Reading an antibody interface with the quinol monooxygenase YgiN

The target is the quinol monooxygenase YgiN from a bacterium of the Terrabacteria group, possibly just one domain of the protein. The site combines helix and strand surfaces with neighbouring loops, and offers hydrophobic side chains, exposed backbone and a few polar and charged groups.

Target sequence: MSRYGMNVKFTAQPGQREALADILLEAAELARPDRDCELYIVHVSDTEPDTIWVNEVWSSKDAHDAALALEETRASIQRAMPLIAGVEAISLLPLGGKGL

The binder is an antibody Fv, numbered sequentially along each of its heavy and light chains.

Starting design: VH: EVQLVESGGGLVQPGGSLRLSCAASGFTSDVFNMHWVRQAPGKGLEWVAGILALFRLIYYADSVKGRFTISADTSKNTAYLQMNSLRAEDTAVYYCARPNESGMYYFLYWGQGTLVTVSS VL: DIQMTQSPSSLSASVGDRVTITCRASQFVFNSNFAWYQQKPGKAPKLLIYGASNLQSGVPSRFSGSGSGTDFTLTISSLQPEDFATYYCQQGNVMPWTFGQGTKVEIK

Co-folded model of the target and the binder:
């Protein structure tokens, strides 16, 4: 089974980037005990004041999908949704690299 | 270019079932954000159901909860609306619709619509 | 649920007239979650304005949107014959997504 990568660009509602980032960082903490989540990094853009980037690596797409079904993950998503103005995501095939 | 094509409409008796499909093409993002919006003859627009596959979120209008099921096969870029226990008031043109790649809350792309008629 | 109330329900105007359609939401709506659509008979709706005030590509500049919060306005600065249509506002702020009841614009 191949690893599954994802780069996600969030655009926050005006004035809400910090609140959205806090929720995403909580999601990163929820993923810590999941050995199938190999990387989950939350970035803010230094040039676009409403933009957050999340980089993820999972042991498989099925592992990523299973994590989304967890009740705590779904609760975090529900709290985040009002703060999100837009989202773009690209699926990737990780080859490896430092940090993995 | 993004295209949305609905199919599966037709005439059905009350209590019957239909399954609508919305085939999408031209998307590059894995955010599969698809909605069904219906319009009864001579009436306005009514949002029916939506799926945001990235977050595994599924939503329904109260008028269809428990009777309709939205689903997606993202490998085929296709959304479905399974409609059970159909009633006369479900008669409408059903559109599939979605935002652009980055949008979430409004509908840039629309299919041509598929007519569902529920009558004896 | 957020109720979206358009005014007027219908209007008749002459070519060249300035037309104003209002939409009132029953609760706060972020501008990014608000849109206006045009629908001609037998056709799917067409997005005119997204984010309350942003003109969609390919839409004539005579269309504009304004407002925020609970009060939004669509303006057609100089009505043209091809603007005969029904116009809908829409919010995506709180599920369920809701549309206004529509405003039918007829050319006199």

Binder residues are labelled heavy or light, and all others belong to the target. Initially, CDR-H1 and CDR-H3 meet the target strand from Ala85 to Ser91, CDR-H2 covers Met6, Phe10, Ile77 and Met81, and CDR-L1 meets Gln13. Every structure and effect on binding here comes from a prediction model, so each is a plausible estimate and none is a measurement. Each design is made from, and compared with, the best one so far, called the reference.

What does heavy p.Leu54Gly do in CDR-H2? It gives a poorer predicted binder. Leucine rests against the target's Met6 and Ala89, whereas the glycine design cannot be placed reliably. Removing the side chain probably costs hydrophobic contact and may loosen the loop.

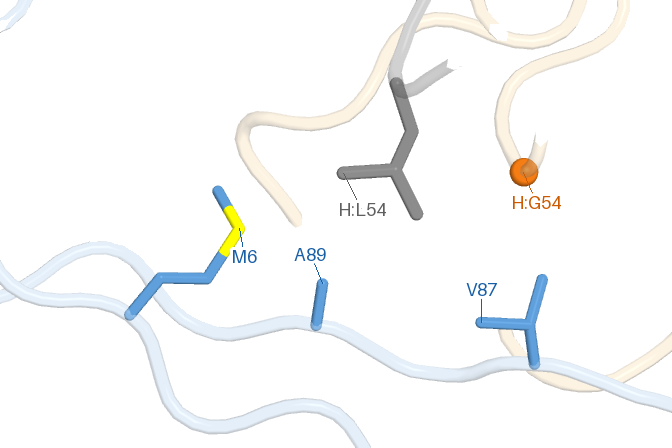
Heavy p.Leu54Gly laid onto the reference pose near Met6, Val87 and Ala89, with the old side chain gray, the new one orange and target residues blue. Here and below, any dashes link polar atoms that lie close in one sampled model; the text goes by what most predictions agree on, which may be fewer bonds.

How does heavy p.Asp30Glu fare in CDR-H1? Its rank is essentially unchanged. Aspartate hydrogen-bonds to Ser91 and to the backbone of Ala89 and Ser91. The longer glutamate keeps one bond to Ser91 and lies along Ala89, Ile90 and Ser91, while heavy Ser29 loses its bond to Ala89. New packing seems to offset lost bonds, and the reference stays.

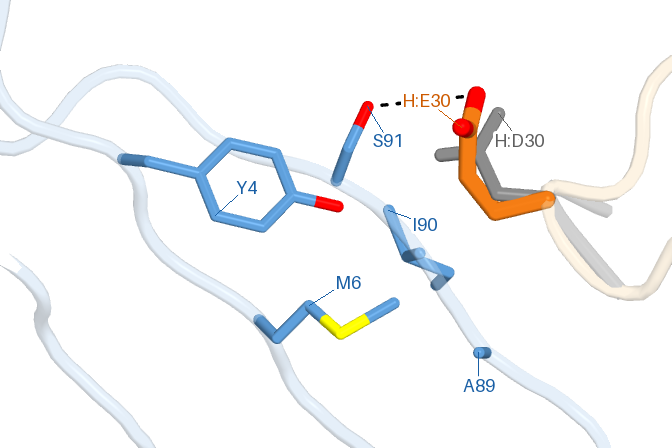
Heavy p.Asp30Glu beside target Ala89, Ile90 and Ser91.

And heavy p.Val31Asn, one position along? Predicted binding is about the same. Valine packs against Val87, Glu88 and Ala89. Asparagine instead hydrogen-bonds to the Val87 backbone, and heavy Leu54 gains contact with Val87. The strand appears to accept either kind of partner here, and the swap is not kept.

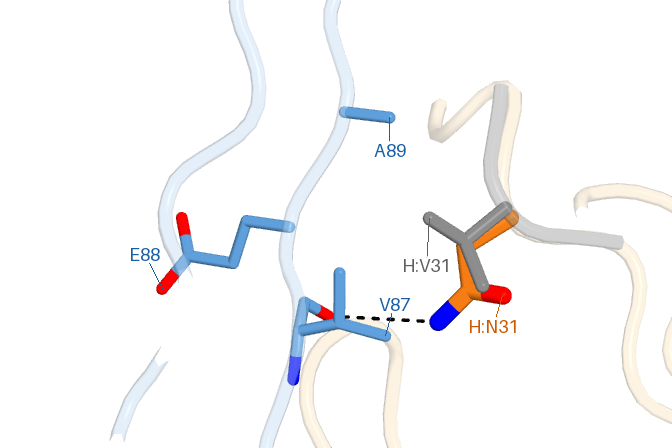
Heavy p.Val31Asn beside target Val87, Glu88 and Ala89.

What comes of combining heavy p.Ser102Thr and p.Tyr105His in CDR-H3 with light p.Phe30Tyr in CDR-L1? The design ranks higher and becomes the reference, with all three swaps. Heavy Thr102 retains serine's backbone bond with Val87 and contact with Glu88. Heavy His105 keeps tyrosine's bond to the Ile84 backbone and packs on Met81, giving up the Met81 bond and the packing on Ile84 and Ala85. Light Tyr30 extends phenylalanine's contact with Gln13 to Gln16, Pro82 and Leu83, and light Asn33 gains a bond to the Pro82 backbone, although CDR-H1 loses two bonds to Ala89. The wider light-chain contact may help, but no single swap can be credited.

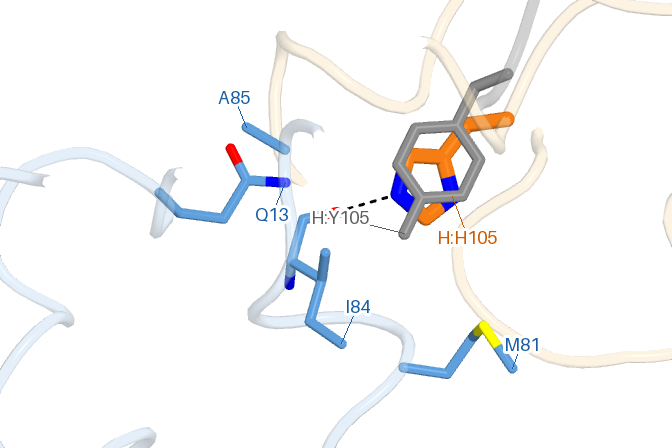
Heavy p.Tyr105His among target Gln13, Met81, Ile84 and Ala85.

Where do heavy p.Leu52Arg and p.Leu57Arg in CDR-H2, with light p.Ser32Thr, leave the design? It ranks far lower. In the reference both leucines touch Met81, heavy Leu57 also meets Arg74 and Ile77, and light Ser32 bonds to Gln13. No dependable pose emerges after the swaps. Two positive charges over a hydrophobic patch beside Arg74 are a plausible cause, though their effects cannot be separated from the threonine's.

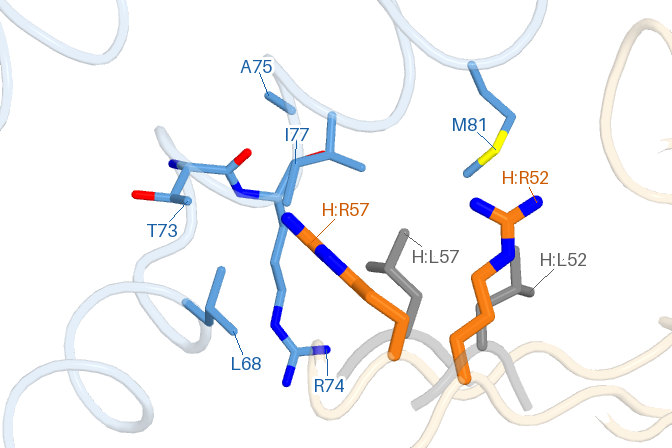
Heavy p.Leu57Arg and p.Leu52Arg laid onto the reference pose near target Arg74, Ile77 and Met81.

What about heavy p.Phe55Arg and p.Leu57Val, together with light p.Asn93Phe in CDR-L3? They are predicted to diminish binding greatly. Heavy Phe55 had covered Phe10, Ile77 and Met81, heavy Leu57 had lain on the same helix, and light Asn93 had only grazed Pro82. The model finds no convincing placement for this design. Trading an aromatic ring for a charge on a greasy surface is a likely problem, but the other swaps may contribute.

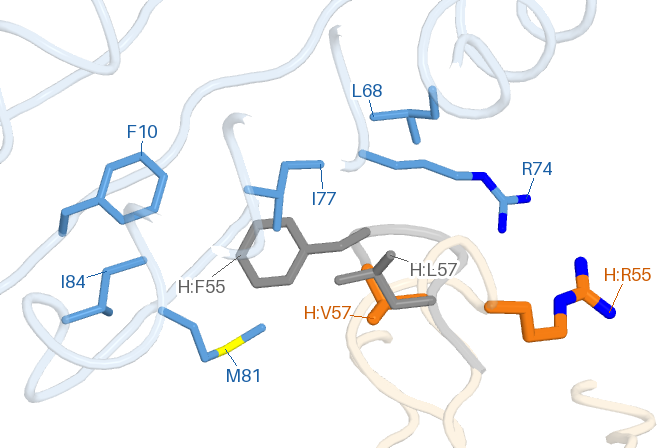
Heavy p.Phe55Arg and p.Leu57Val laid onto the reference pose near target Phe10, Ile77 and Met81.

How do heavy p.Leu54Pro, heavy p.Thr102Ile and light p.Trp97Leu work together? The result is a much poorer predicted binder. Proline keeps only Met6 from leucine's contacts with Met6, Val87 and Ala89, and heavy Phe55 moves from Ile77 to Val87. Isoleucine preserves threonine's contacts, and neither residue at light 97 steadily touches the target. Proline may distort CDR-H2, but losing the tryptophan could also disturb how the two chains fit together.

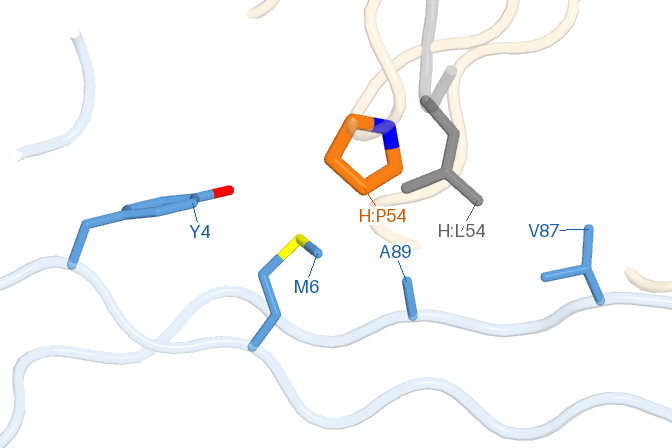
Heavy p.Leu54Pro beside target Met6, Val87 and Ala89.

What follows from heavy p.Phe55Gln and p.Leu57Ile with light p.Tyr30Asp? This design ranks lower. Glutamine leaves the Phe10, Ile77 and Met81 cluster and only brushes Met6, Val8, His64 and Leu68. Isoleucine holds Ile77 but not Arg74 or Met81. Aspartate has none of tyrosine's steady contacts, and light Ser32 loses its bond to Gln13. Heavy Ile58 and Tyr59 pick up Arg74, apparently too little to make up for the lost packing.

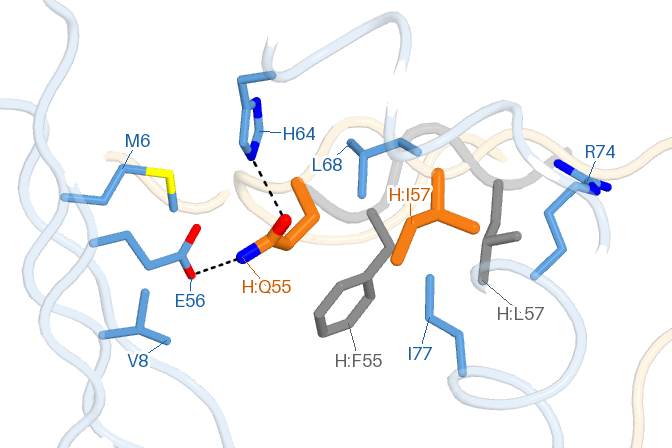
Heavy p.Phe55Gln and p.Leu57Ile near target Met6, Val8, His64, Leu68, Arg74 and Ile77.

What does light p.Tyr30Val do alone? It is predicted to diminish binding. Valine keeps Gln13 but misses Gln16, Pro82 and Leu83, while heavy Leu52 loses Met81 and heavy Phe55 loses Ile77. A short hydrophobic side chain seems unable to bridge the two target segments that tyrosine spans.

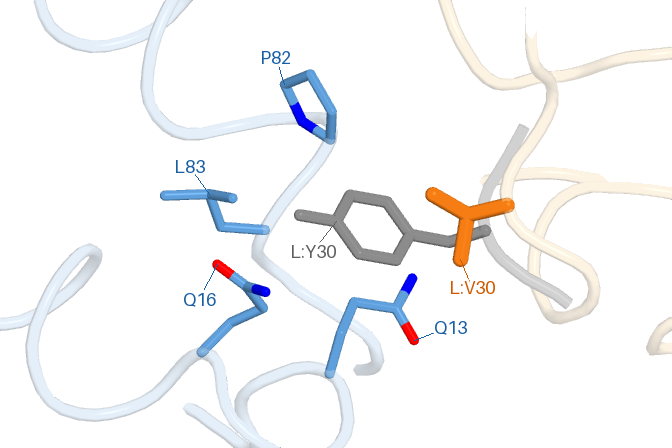
Light p.Tyr30Val near target Gln13, Gln16, Pro82 and Leu83.

And light p.Tyr30Lys at the same position? The design falls far below the reference in rank. Lysine merely skims Gln16 and Pro82, and light Asn33 loses its bond to the Pro82 backbone. Length alone appears insufficient: a flexible, charged chain lacks the ring's broad face, and none of the four residues that tyrosine covers is acidic.

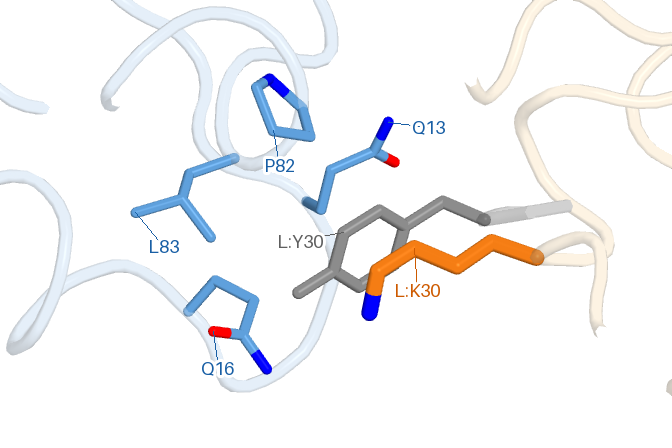
Light p.Tyr30Lys near target Gln13, Gln16, Pro82 and Leu83.

How does CDR-H3 respond to heavy p.Met104Glu? The swap makes a far poorer predicted binder. Methionine nestles among Met81, Ile84 and Val87, whereas glutamate makes only faint contact with Ala85. The bond from light Asn33 to Pro82 also disappears. A carboxylate is costly to strip of water, which probably keeps it out of this hydrophobic recess.

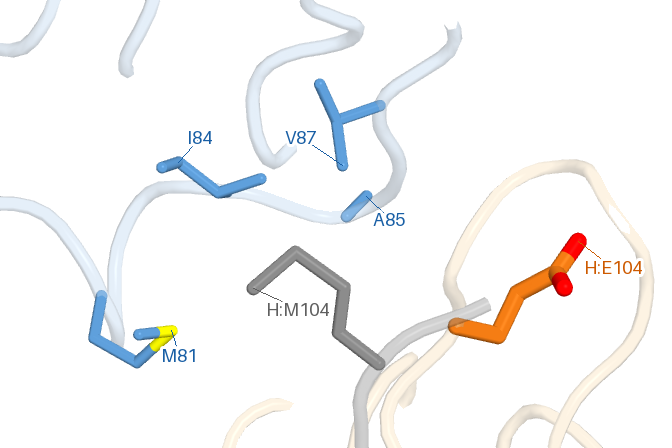
Heavy p.Met104Glu near target Met81, Ile84, Ala85 and Val87.

What is the effect of light p.Ser32Asn in CDR-L1? It is predicted to boost binding, and the design becomes the reference. Serine offers a hydrogen bond to Gln13. Asparagine keeps such a bond and adds packing against Gln13 and Ala85. The larger amide seems to fill spare room while remaining a good polar partner for glutamine.

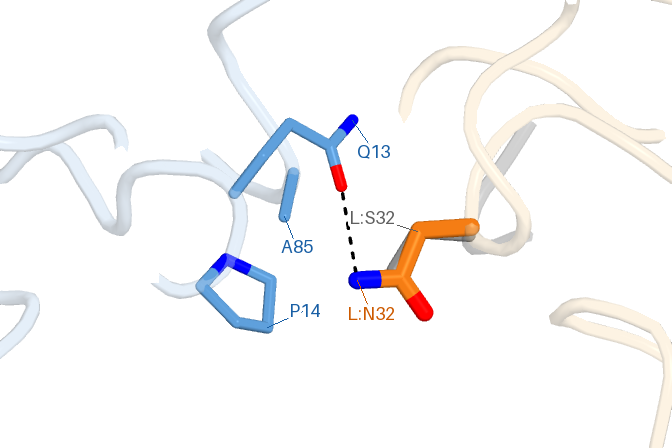
Light p.Ser32Asn beside target Gln13, Pro14 and Ala85.

What happens with heavy p.Gly103Leu plus light p.Tyr30His and p.Asn32Gly? Together they rank lower. Heavy Leu103, like the glycine, hardly meets Ala85. Light His30 retains only Gln13 from tyrosine's four partners, and light Gly32 bonds to Gln13 through its backbone but loses asparagine's packing. CDR-H3 also shifts, with heavy Glu101 taking over Val87 and Glu88 from heavy Thr102. Either the thinner light-chain contact or this shift could be responsible.

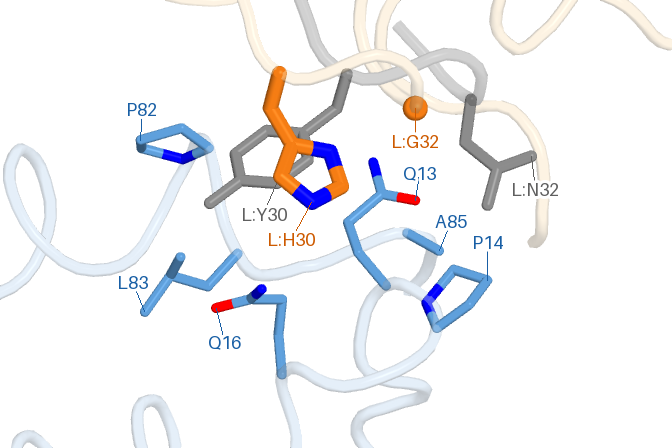
Light p.Tyr30His and p.Asn32Gly near target Gln13, Gln16, Pro82, Leu83 and Ala85.

How does heavy p.Leu54Ala compare? It is a poorer predicted binder than the reference. Alanine touches Val87 but misses leucine's other partners, Met6 and Ala89. Heavy Val31 and Met104 also lose Val87, despite some gains elsewhere. Together with the glycine result, this suggests that the position needs enough hydrophobic bulk to reach across the strands.

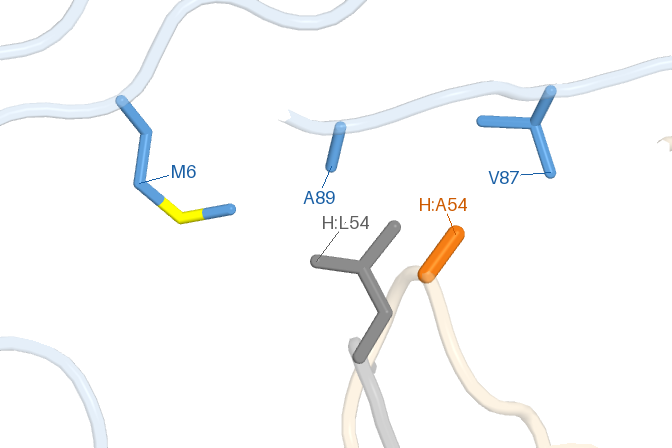
Heavy p.Leu54Ala beside target Met6, Val87 and Ala89.

What does light p.Asn93Tyr bring to CDR-L3? It lowers the design's rank. Tyrosine packs on Pro82, which asparagine scarcely reaches, and heavy His105 gains contacts with Ala85. However, light Tyr30 loses Pro82 and Gln16, and heavy Leu54 loses Ala89. The two tyrosines may compete for the same surface, so that a new contact displaces more useful ones.

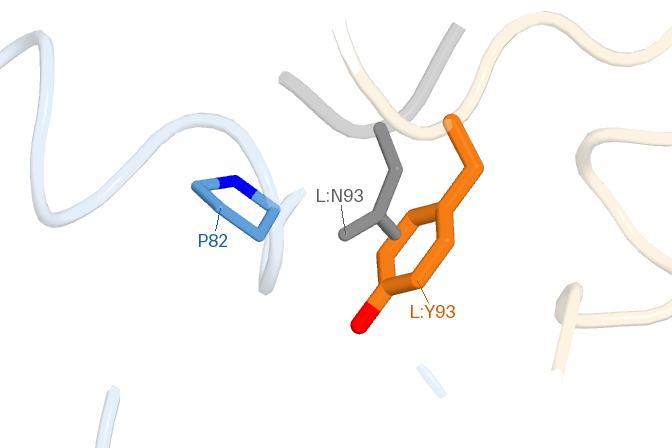
Light p.Asn93Tyr beside target Pro82.

How does heavy p.Leu57Lys fare in CDR-H2? The swap is predicted to diminish binding. Leucine packs on Ile77 in this reference. Lysine keeps that contact, adds Thr73 and Arg74, and hydrogen-bonds to Thr73 and the backbone of Leu68 and Leu70, while heavy Leu54 loses Ala89. These mostly richer contacts do not explain the result, though confining a positive charge near Arg74 may be costly.

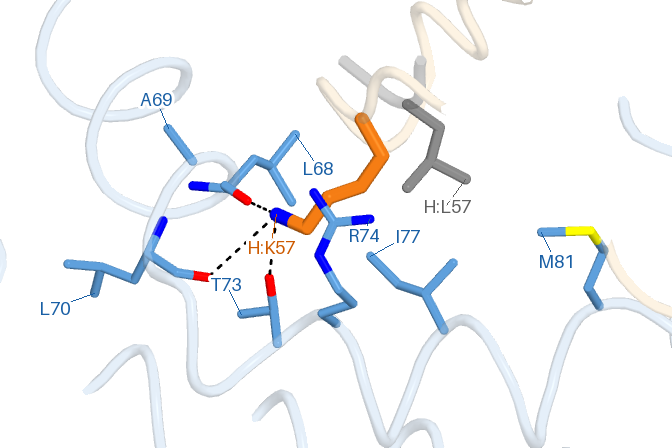
Heavy p.Leu57Lys near target Leu68, Leu70, Thr73, Arg74 and Ile77.

What does heavy p.Leu52Phe do in the same loop? It yields a better predicted binder, which becomes the reference. Both side chains pack on Met81, but with phenylalanine present, heavy Phe55 also reaches Met81 and heavy Leu57 reaches Gln78. Aromatic rings pair well with methionine, and this one may help settle the whole loop onto the helix.

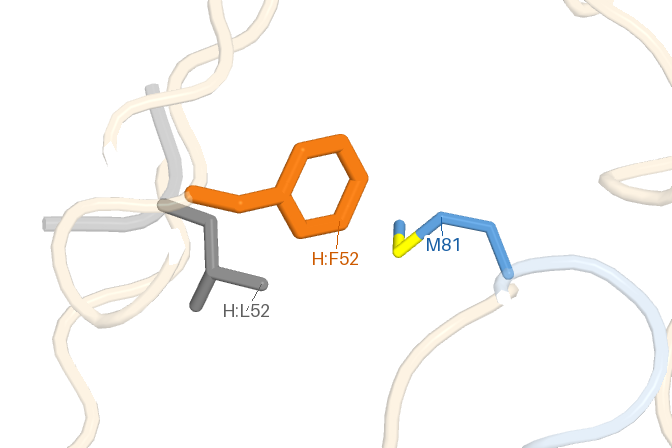
Heavy p.Leu52Phe beside target Met81.

This design is the best overall. It carries heavy p.Leu52Phe, p.Ser102Thr and p.Tyr105His with light p.Phe30Tyr and p.Ser32Asn, ranks far higher than the start, and has a confidently predicted interface.

Final design: VH: EVQLVESGGGLVQPGGSLRLSCAASGFTSDVFNMHWVRQAPGKGLEWVAGIFALFRLIYYADSVKGRFTISADTSKNTAYLQMNSLRAEDTAVYYCARPNETGMHYFLYWGQGTLVTVSS VL: DIQMTQSPSSLSASVGDRVTITCRASQFVYNNNFAWYQQKPGKAPKLLIYGASNLQSGVPSRFSGSGSGTDFTLTISSLQPEDFATYYCQQGNVMPWTFGQGTKVEIK

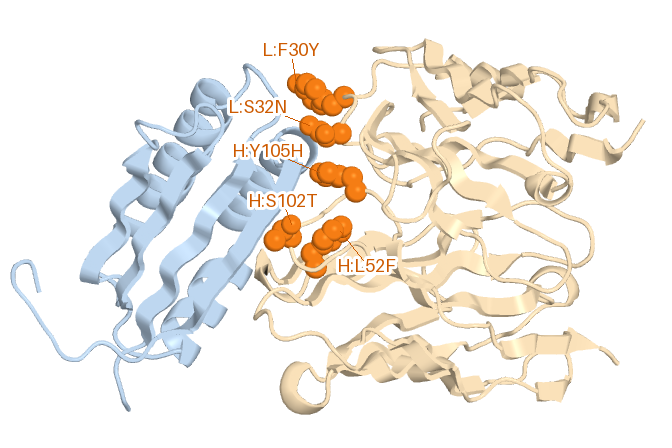
The whole final complex, with the target pale blue, the binder pale orange and the side chains that differ from the start as orange spheres.

The predictions favor a hydrophobic centre over the target's Met6, Phe10, Ile77, Met81, Ile84 and Val87. That means phenylalanine at heavy 52, leucine at heavy 54 and 57, and methionine at heavy 104. Phenylalanine at heavy 55 fits this picture, although it is only replaced alongside other swaps. On the light chain, they favor tyrosine at 30 to span Gln13, Gln16, Pro82 and Leu83, and asparagine at 32 to meet Gln13 and Ala85.

Polar contacts surround this centre. Heavy Thr102, heavy His105 and light Asn33 bond to exposed target backbone, and heavy Arg56 forms a salt bridge with Asp65 despite lying near Lys61, though the individual value of these contacts is untested. Heavy 30 tolerates glutamate and heavy 31 asparagine.

The predictions argue against charge at heavy 57, heavy 104 or light 30, against shrinking heavy 54 or light 30, and against a bulky ring at light 93. They favor filling out an existing contact while leaving its neighbours in place.